The starting design was a 64-residue helical minibinder set against a DnaD N-terminal domain-containing protein from Gemella.

Target sequence: MININTNGLLIDTDFLMNYKKHNLSGEEALFLLQINYLTEQGKKLFSVNSFSAALDMTENEVFDKLNILLRKEVIKLSKDNRIYFTIFSNEGYYSLRELLKLVERVSSKVMTSKEIDIVTSWFDKKYTKAEIDEALSISTNINYVNGILNNKSIKEQNINYESDDNLGYDWFGR

Starting design: STLDEIERLLMMKFQEFVERVKKRAIAQGYSPKDADKALTDKDVAQLKSMMKKYKEIIEEKKKQ

Predicted starting complex, target first:
């Protein structure tokens, strides 16, 4: 569901009332909602530092809470280091109705019949929610987004630890 | 696996730490290869904490 208010978050009623069934404390449930908001439901890349700054927490506290959520399997960390929320409904594909409403909302206009056909083609081509959300995060122009989706080559962003940055395998070998 | 995800999270935290130390070292006039000479006592404590967590993750993976 698109958040109509940029300062708000739509919360699944079942989660709000029943988060304890996921073995979450109130503090853990709140943190889960906070990171869901900060990452726009997992669409945005995150960093430990960015959560630390946004939530006024130390980086150690952020790491410890993320560790807890990972172990409880209420989140997963993708290979490109995006957060996937396993207990919030984030289905792989929009319905056509959901997609049309999403695009109309994001573009802030009533779509022409040509634009509706373009967006319908995204549904027909089975672009995932993640692909569509990423493209819409780049631009609100429907033709430009269409170009992104049709011509996309999503390179995996592999962050290499270069040898001069690599304290990891010999962290303390002085 | 979940432990692999936790390890990647720790590596992200470590990379952010390294970048922060390197930026500070350059601002203080150190070359990038001498960035470890700009480590503060607080930095060393944080590094020790991350190493301890990494060691715990590795030991836990061996028990699987």
């Amino acid at each position: 569901m698109i958040n109509i208010n940029t300062n708000g978050l739509l919360i699944d009623t079942d989660f709000l009332m029943n988060y304890k069934k996921h073995n979450l404390s109130g503090e853990e449930a709140l943190f889960l909602l906070q990171i869901n908001y900060l990452t726009e439901q997992g669409k945005k890349l995150f960093s430990v530092n960015s959560f630390s700054a946004a939530l006024d927490m130390t980086e150690n506290e952020v790491f410890d809470k993320l560790n807890i959520l990972l172990r409880k399997e209420v989140i997963k960390l993708s290979k490109d280091n995006r957060i996937y929320f396993t207990i919030f409904s984030n289905e792989g594909y929009y319905s056509l109705r959901e997609l049309l409403k999403l695009v109309e909302r994001v573009s802030s206009k009533v779509m022409t019949s040509k634009e509706i056909d373009i967006v319908t083609s995204w549904f027909d081509k089975k672009y995932t929610k993640a692909e569509i959300d990423e493209a819409l995060s780049i631009s609100t122009n429907i033709n430009y987004v269409n170009g992104i989706l049709n011509n996309k080559s999503i390179k995996e962003q592999n962050i290499n630890y270069e040898s001069d940055d690599n304290l990891g395998y010999d962290w303390f070998g002085r | 696996s979940t432990l692999d995800e936790i390890e990647r999270l720790l590596m992200m935290k470590f990379q952010e730490f390294v970048e922060r130390v390197k930026k500070r070292a350059i601002a203080q006039g150190y070359s990038p290869k001498d960035a470890d000479k700009a480590l503060t006592d607080k930095d060393v404590a944080q590094l020790k904490s991350m190493m301890k967590k990494y060691k715990e993750i590795i030991e836990e993976k061996k028990k699987q």

All structures and outcomes here were computed, and nothing was measured.

The binder's first helix lay across a nonpolar patch formed by target F46, F63, L66 and L70, with binder L9 in the middle and I6, L10 and M12 around it. On the flanks, binder E5 and R8 hydrogen-bonded to a target strand, while binder E16 reached the backbone of target V48 and N49. Salt bridges joined binder R20 to target E59 and, from the second helix, binder K53 and E60 to target D64 and R71, respectively. Every substitution below was made in the binder's running best, initially the starting design.

The first design was E5K/L9M. E5 had touched target L70, K76 and L77, hydrogen-bonding to the L77 backbone, and L9 had rested against target F46, F63 and L66. The pair was predicted to be strongly deleterious, and no reliable pose emerged. A lysine beside target K76 may have been repelled, and flexible methionine may have filled the patch less well than leucine.

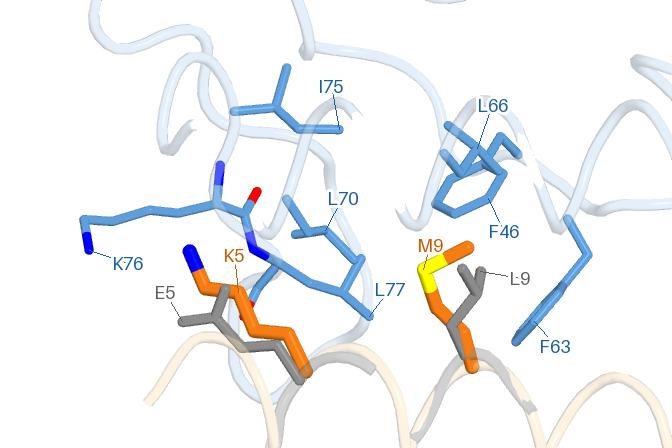
Binder E5K/L9M near target F46, F63, L66, K76 and L77, with old side chains gray, new ones orange and target residues blue. In every panel, a dashed line is a polar contact in that particular model; the description keeps to bonds found in a majority of the models.

R20E/M50R changed the arginine paired with target E59 and a second-helix methionine that had no lasting target contact. This was also predicted to be strongly deleterious, leaving the binder's placement uncertain. Charge reversal probably turned attraction to E59 into repulsion, although losing M50 could have disturbed the binder's own packing.

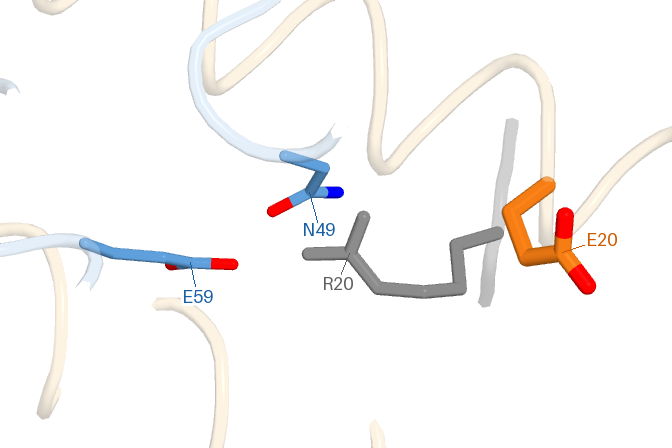
Binder R20E beside target N49 and E59.

In I6D/M12N, the original isoleucine had lain against target N67, L70 and R71, and the methionine against target F46, S47 and N81. The predicted effect was strongly deleterious. No dependable complex was found, plausibly because short polar side chains covered less of the nonpolar surface and were costly to remove from water.

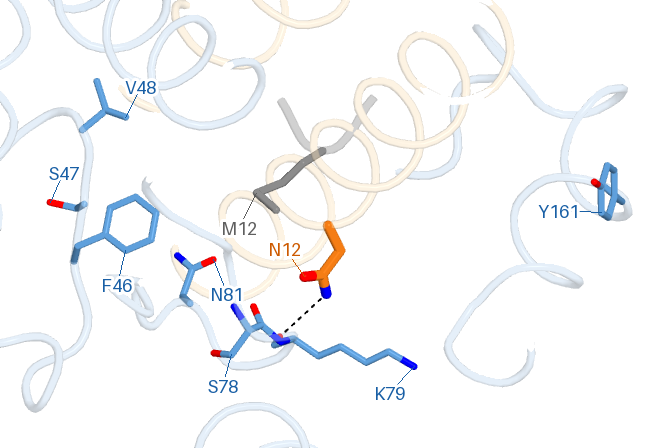
Binder M12N among target F46, S47 and N81.

L10Y/K53T replaced two residues that leaned on target F63, with K53 also bridging to target D64. It was predicted to be strongly deleterious. Neither new residue kept a steady contact, the binder shifted, and its T2 left target L70 and R71. Uncovering F63 from both helices may explain the cost.

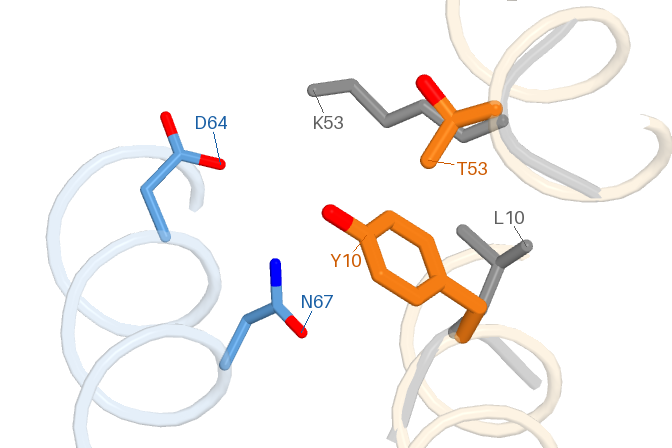
Binder L10Y/K53T with target D64 and N67.

T2Y/I6V altered the start of the first helix, where both residues had touched target L70 and R71, and I6 also target N67. The combination was predicted to be deleterious. Y2 kept its neighbours and hydrogen-bonded to N67, but V6 reached only N67, and binder E60 lost its salt bridge to R71. The new bond apparently did not repay these losses.

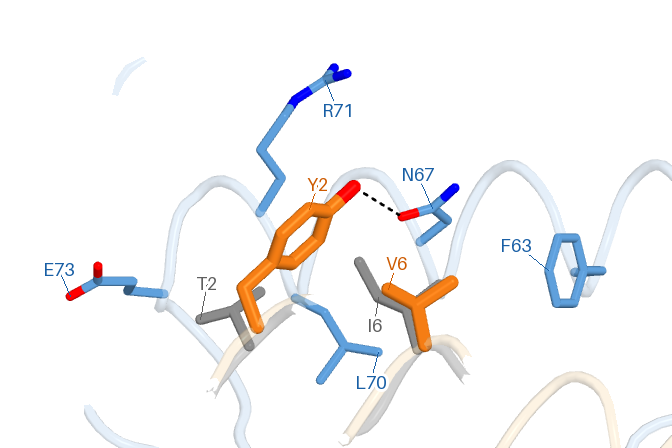
Binder T2Y/I6V near target N67, L70 and R71.

E5D/K53T shortened both the acid lying against target L70, K76 and L77 and the residue that met target F63 and D64. It was predicted to be beneficial and became the running best, so both substitutions were carried forward. D5 left K76 but kept L70 and the L77 backbone bond, while T53 touched F63 without the salt bridge. Shorter side chains may have held the useful contacts with less loss of freedom. Since K53T was acceptable here, suspicion for the L10Y/K53T result fell on the tyrosine.

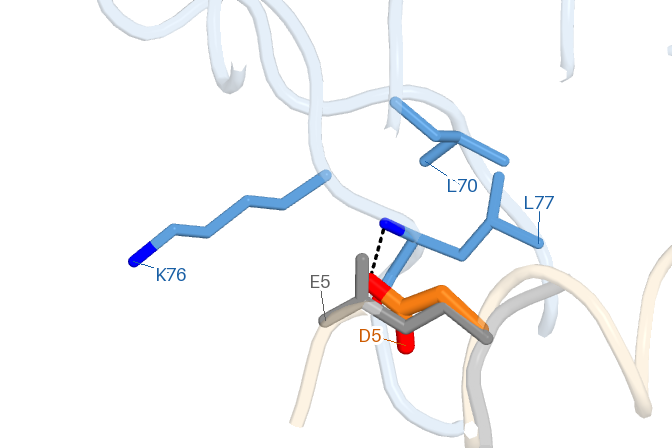
Binder E5D beside target L70, K76 and L77.

T2F/L9W put aromatic rings in place of the threonine on target L70 and R71 and the leucine on target F46, F63 and L66. The change was predicted to be strongly deleterious, with no trustworthy pose. Tryptophan was probably too large for the central site, though a contribution from F2 could not be excluded.

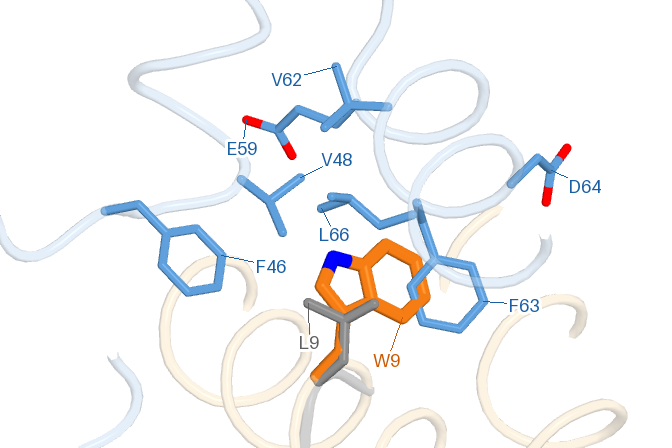
Binder L9W among target F46, V48, F63 and L66.

Next came R8M/E16A. R8 had hydrogen-bonded to target N81 and the backbone of target L77 and S78, and E16 to the backbone of target V48 and N49. Replacing them was predicted to be strongly deleterious. M8 merely lay against target S78 and K79, A16 grazed target E59, and binder L9 lost target F46. Neither new side chain could reproduce the polar bonds, which likely helped to align the helix.

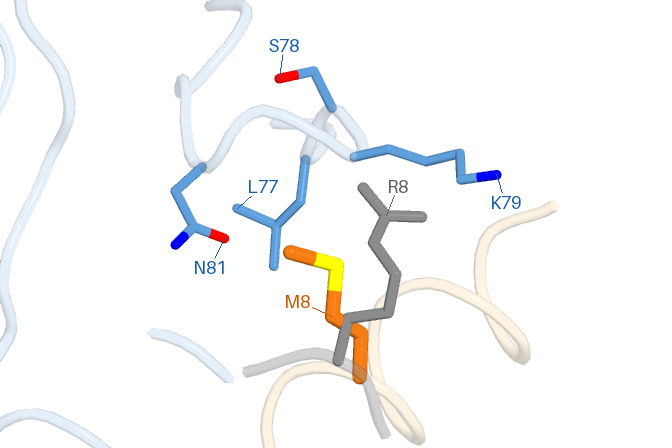
Binder R8M alongside target L77, S78, K79 and N81.

L9S/E60D changed the leucine seated on target F46, F63 and L66 and the glutamate paired with target R71. This design was predicted to be strongly deleterious and could not be placed with confidence. Serine presumably left the nonpolar patch unfilled, and aspartate may have fallen short of R71.

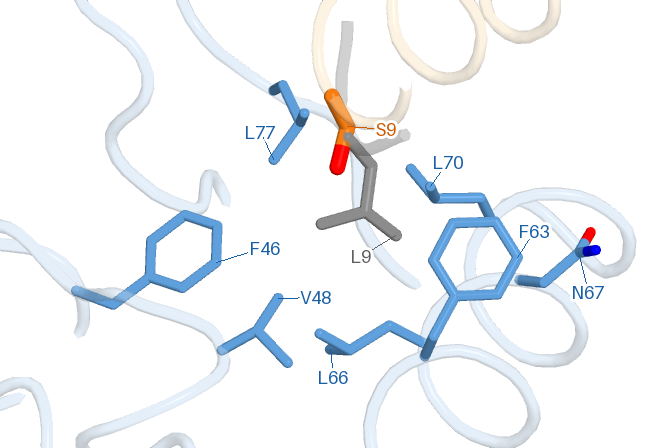
Binder L9S facing target F46, F63, L66 and L70.

R8K/Q46K exchanged the arginine bonded to target L77, S78 and N81, along with a glutamine that only brushed target N60. The prediction was a deleterious effect. K8 made just glancing contact with the strand, and K46 found no regular partner. Positive charge alone seemed insufficient at position 8, perhaps because arginine's broad guanidinium group could span acceptors that lysine could not.

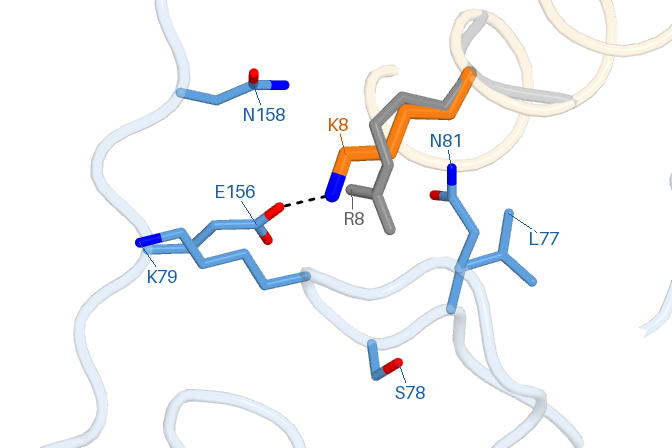
Binder R8K near target L77, S78, K79 and N81.

In D5S/L10Y, the aspartate had met target L70 and L77, and the leucine target F63. Together the substitutions were predicted to be strongly deleterious. S5 retained the L77 backbone bond, and Y10 touched F63 and hydrogen-bonded to target N67, but the pose moved and binder R8 lost its bond to target S78. Accommodating the new residues may have pulled other contacts out of line.

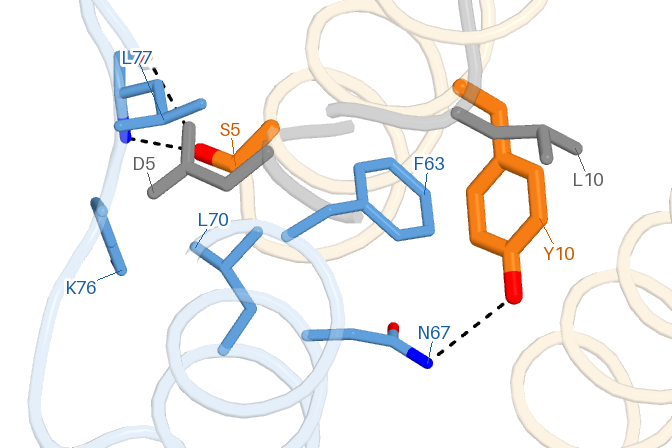
Binder D5S/L10Y with target F63, N67, L70 and L77.

T2Y/R8D replaced the threonine on target L70 and R71 and reversed the charge of the residue bonded to target L77, S78 and N81. It was predicted to be deleterious. Y2 added target E73 to its contacts, while D8 gave up the strand for a salt bridge with target R174, at the end of that chain. This was probably a poor exchange for the backbone bonds.

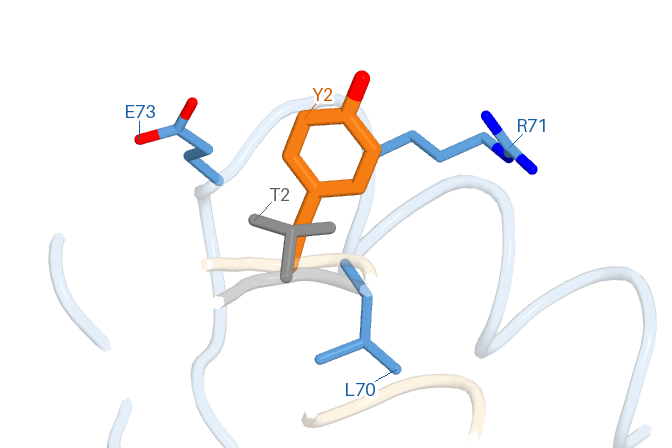
Binder T2Y beside target L70, R71 and E73.

K13Q/S49K removed a lysine from the first helix and added one to the second. K13 had hydrogen-bonded to target N60 and touched target F63, whereas S49 had no consistent contact. The pair was predicted to be beneficial, and both joined E5D/K53T in the running best. Q13 lay against target V48 and F63, and K49 touched N60 and formed a salt bridge with target D64. Binder Q46 gained a hydrogen bond to target E59, and binder E16 traded its bond to target V48 for one to S47. A plausible reading was that neutral glutamine suited the edge of the nonpolar patch, while the new lysine gave D64 a partner again.

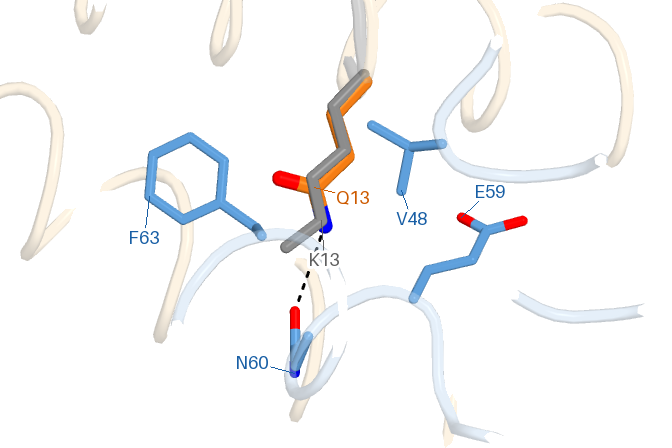
Binder K13Q among target V48, E59, N60 and F63.

On that background, T2I/L10Y enlarged the threonine touching target L70 and R71 and the leucine touching target F63. The predicted outcome was deleterious. I2 met R71 and target E73 but lost L70, and Y10 simply stayed on F63. The extra bulk seemed to buy little while leaving L70 less covered.

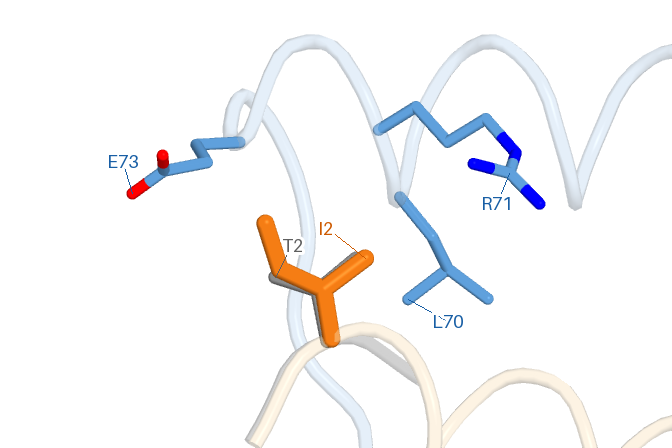
Binder T2I near target L70, R71 and E73.

L3M/R8Y changed a leucine that skimmed target R71 and the arginine that engaged target L77, S78 and N81. It was predicted to be neutral, and the running best was kept. M3 remained peripheral. Y8 hydrogen-bonded to N81 and the backbone of target K79, while binder L9 gained target V48 and L77. These alternative contacts may have roughly balanced those lost with arginine.

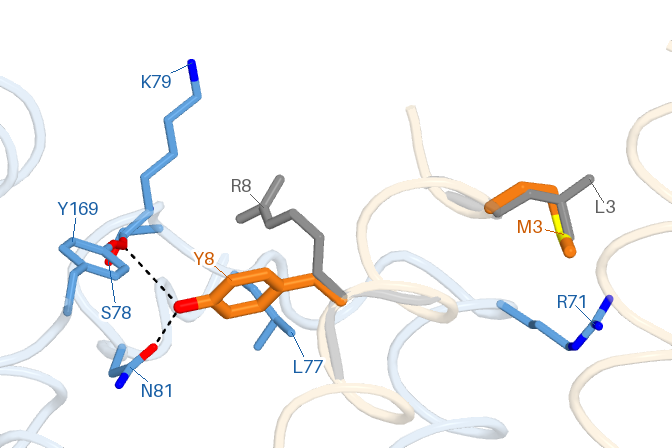
Binder L3M/R8Y with target R71, L77, S78, K79 and N81.

R8Y/L10Y combined the same replacement of the strand-binding arginine with a change to the leucine on target F63. This pairing was predicted to be deleterious. Y8 again bonded to target K79 and N81, and Y10 touched F63, but the pose shifted and binder Q46 switched from target E59 to N60. Comparison with the neutral L3M/R8Y suggested that Y10 was the likelier burden.

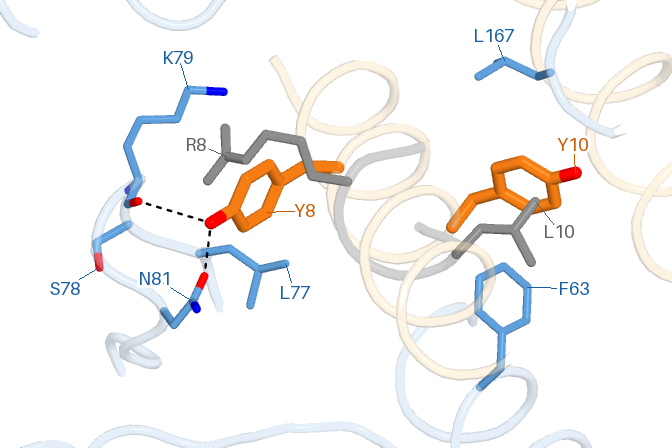
Binder R8Y/L10Y alongside target F63, L77, K79 and N81.

R8Y/K61L again replaced the arginine at target L77, S78 and N81, now with a change to a second-helix lysine lacking any stable target contact. It was predicted to be deleterious. Y8 bonded to target K79 and N81 as before, and L61 stayed off the target. The contacts did not explain the difference from L3M/R8Y.

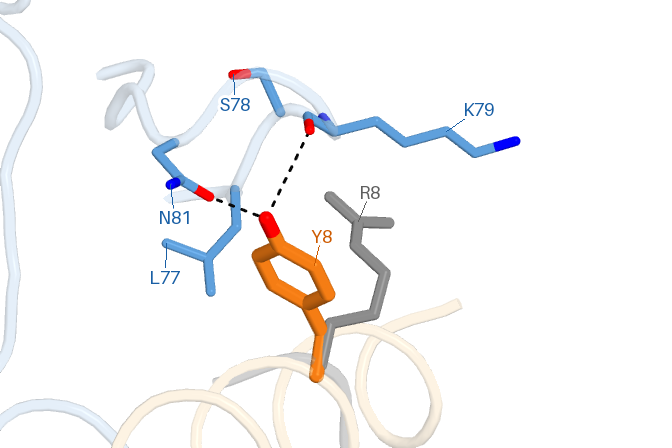
Binder R8Y beside target L77, S78, K79 and N81.

L10Y/M51R altered the leucine on target F63 and a methionine with no regular target partner. The effect was predicted to be deleterious. Y10 kept F63 and R51 hydrogen-bonded to the backbone of target F172, but the binder moved, separating its K49 from target D64 and its Q46 from target E59. Contact near the target's C terminus apparently did not compensate.

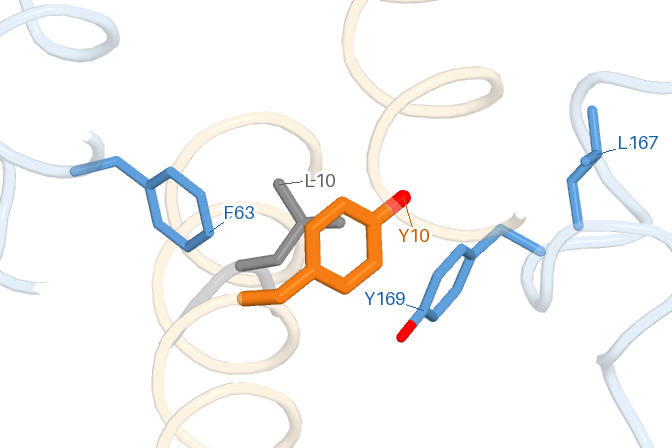
Binder L10Y near target F63, L167 and Y169.

D5R/R20V replaced the aspartate bonded to the backbone of target L77 and the arginine paired with target E59. The design was predicted to be strongly deleterious, and no convincing pose remained. Arginine could not accept a hydrogen bond as aspartate did and may have been repelled by target K76, while valine could form no salt bridge.

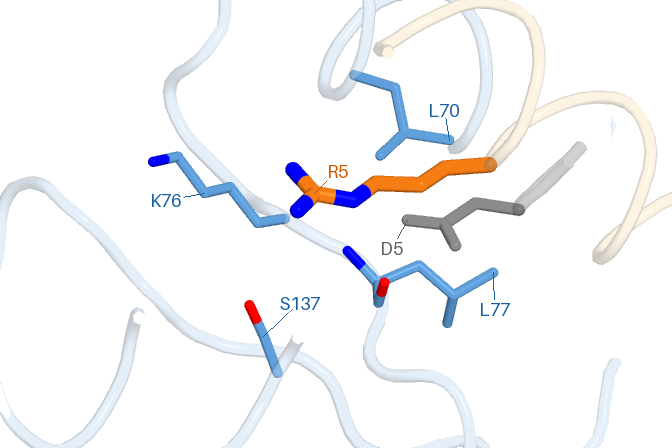
Binder D5R beside target L70, K76 and L77.

The best design overall was E5D/K13Q/S49K/K53T, a set predicted to be strongly beneficial relative to the start, with a confidently modelled interface.

Final design: STLDDIERLLMMQFQEFVERVKKRAIAQGYSPKDADKALTDKDVAQLKKMMKTYKEIIEEKKKQ

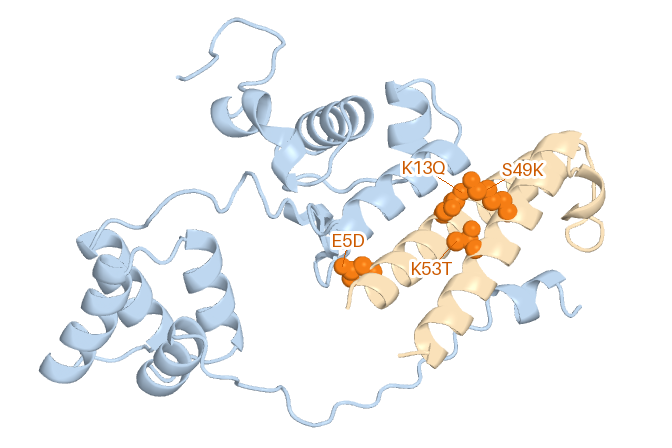
The final complex, with the target pale blue, the binder pale orange and the side chains of E5D/K13Q/S49K/K53T as orange spheres.

Because substitutions always came in pairs, preferences at single positions remained inferences. The predictions favored a core of medium-sized nonpolar side chains, binder I6, L9, L10 and M12, over target F46, F63, L66 and L70, with Q13 and T53 at the edge of F63 and a small T2 beside L70. They also favored side chains that could hydrogen-bond to the target's backbone: a short acid at position 5, arginine at 8 (tyrosine was tolerated in one pairing) and glutamate at 16. At the rim they favored complementary charges, with binder R20, K49 and E60 facing target E59, D64 and R71, respectively.

The predictions argued against replacing binder L9, placing tyrosine at 10 or bulky residues at 2, making 6 and 12 short and polar, putting a positive charge at 5, or removing R20. They generally favored keeping the established contacts aligned over adding a new one at the margin.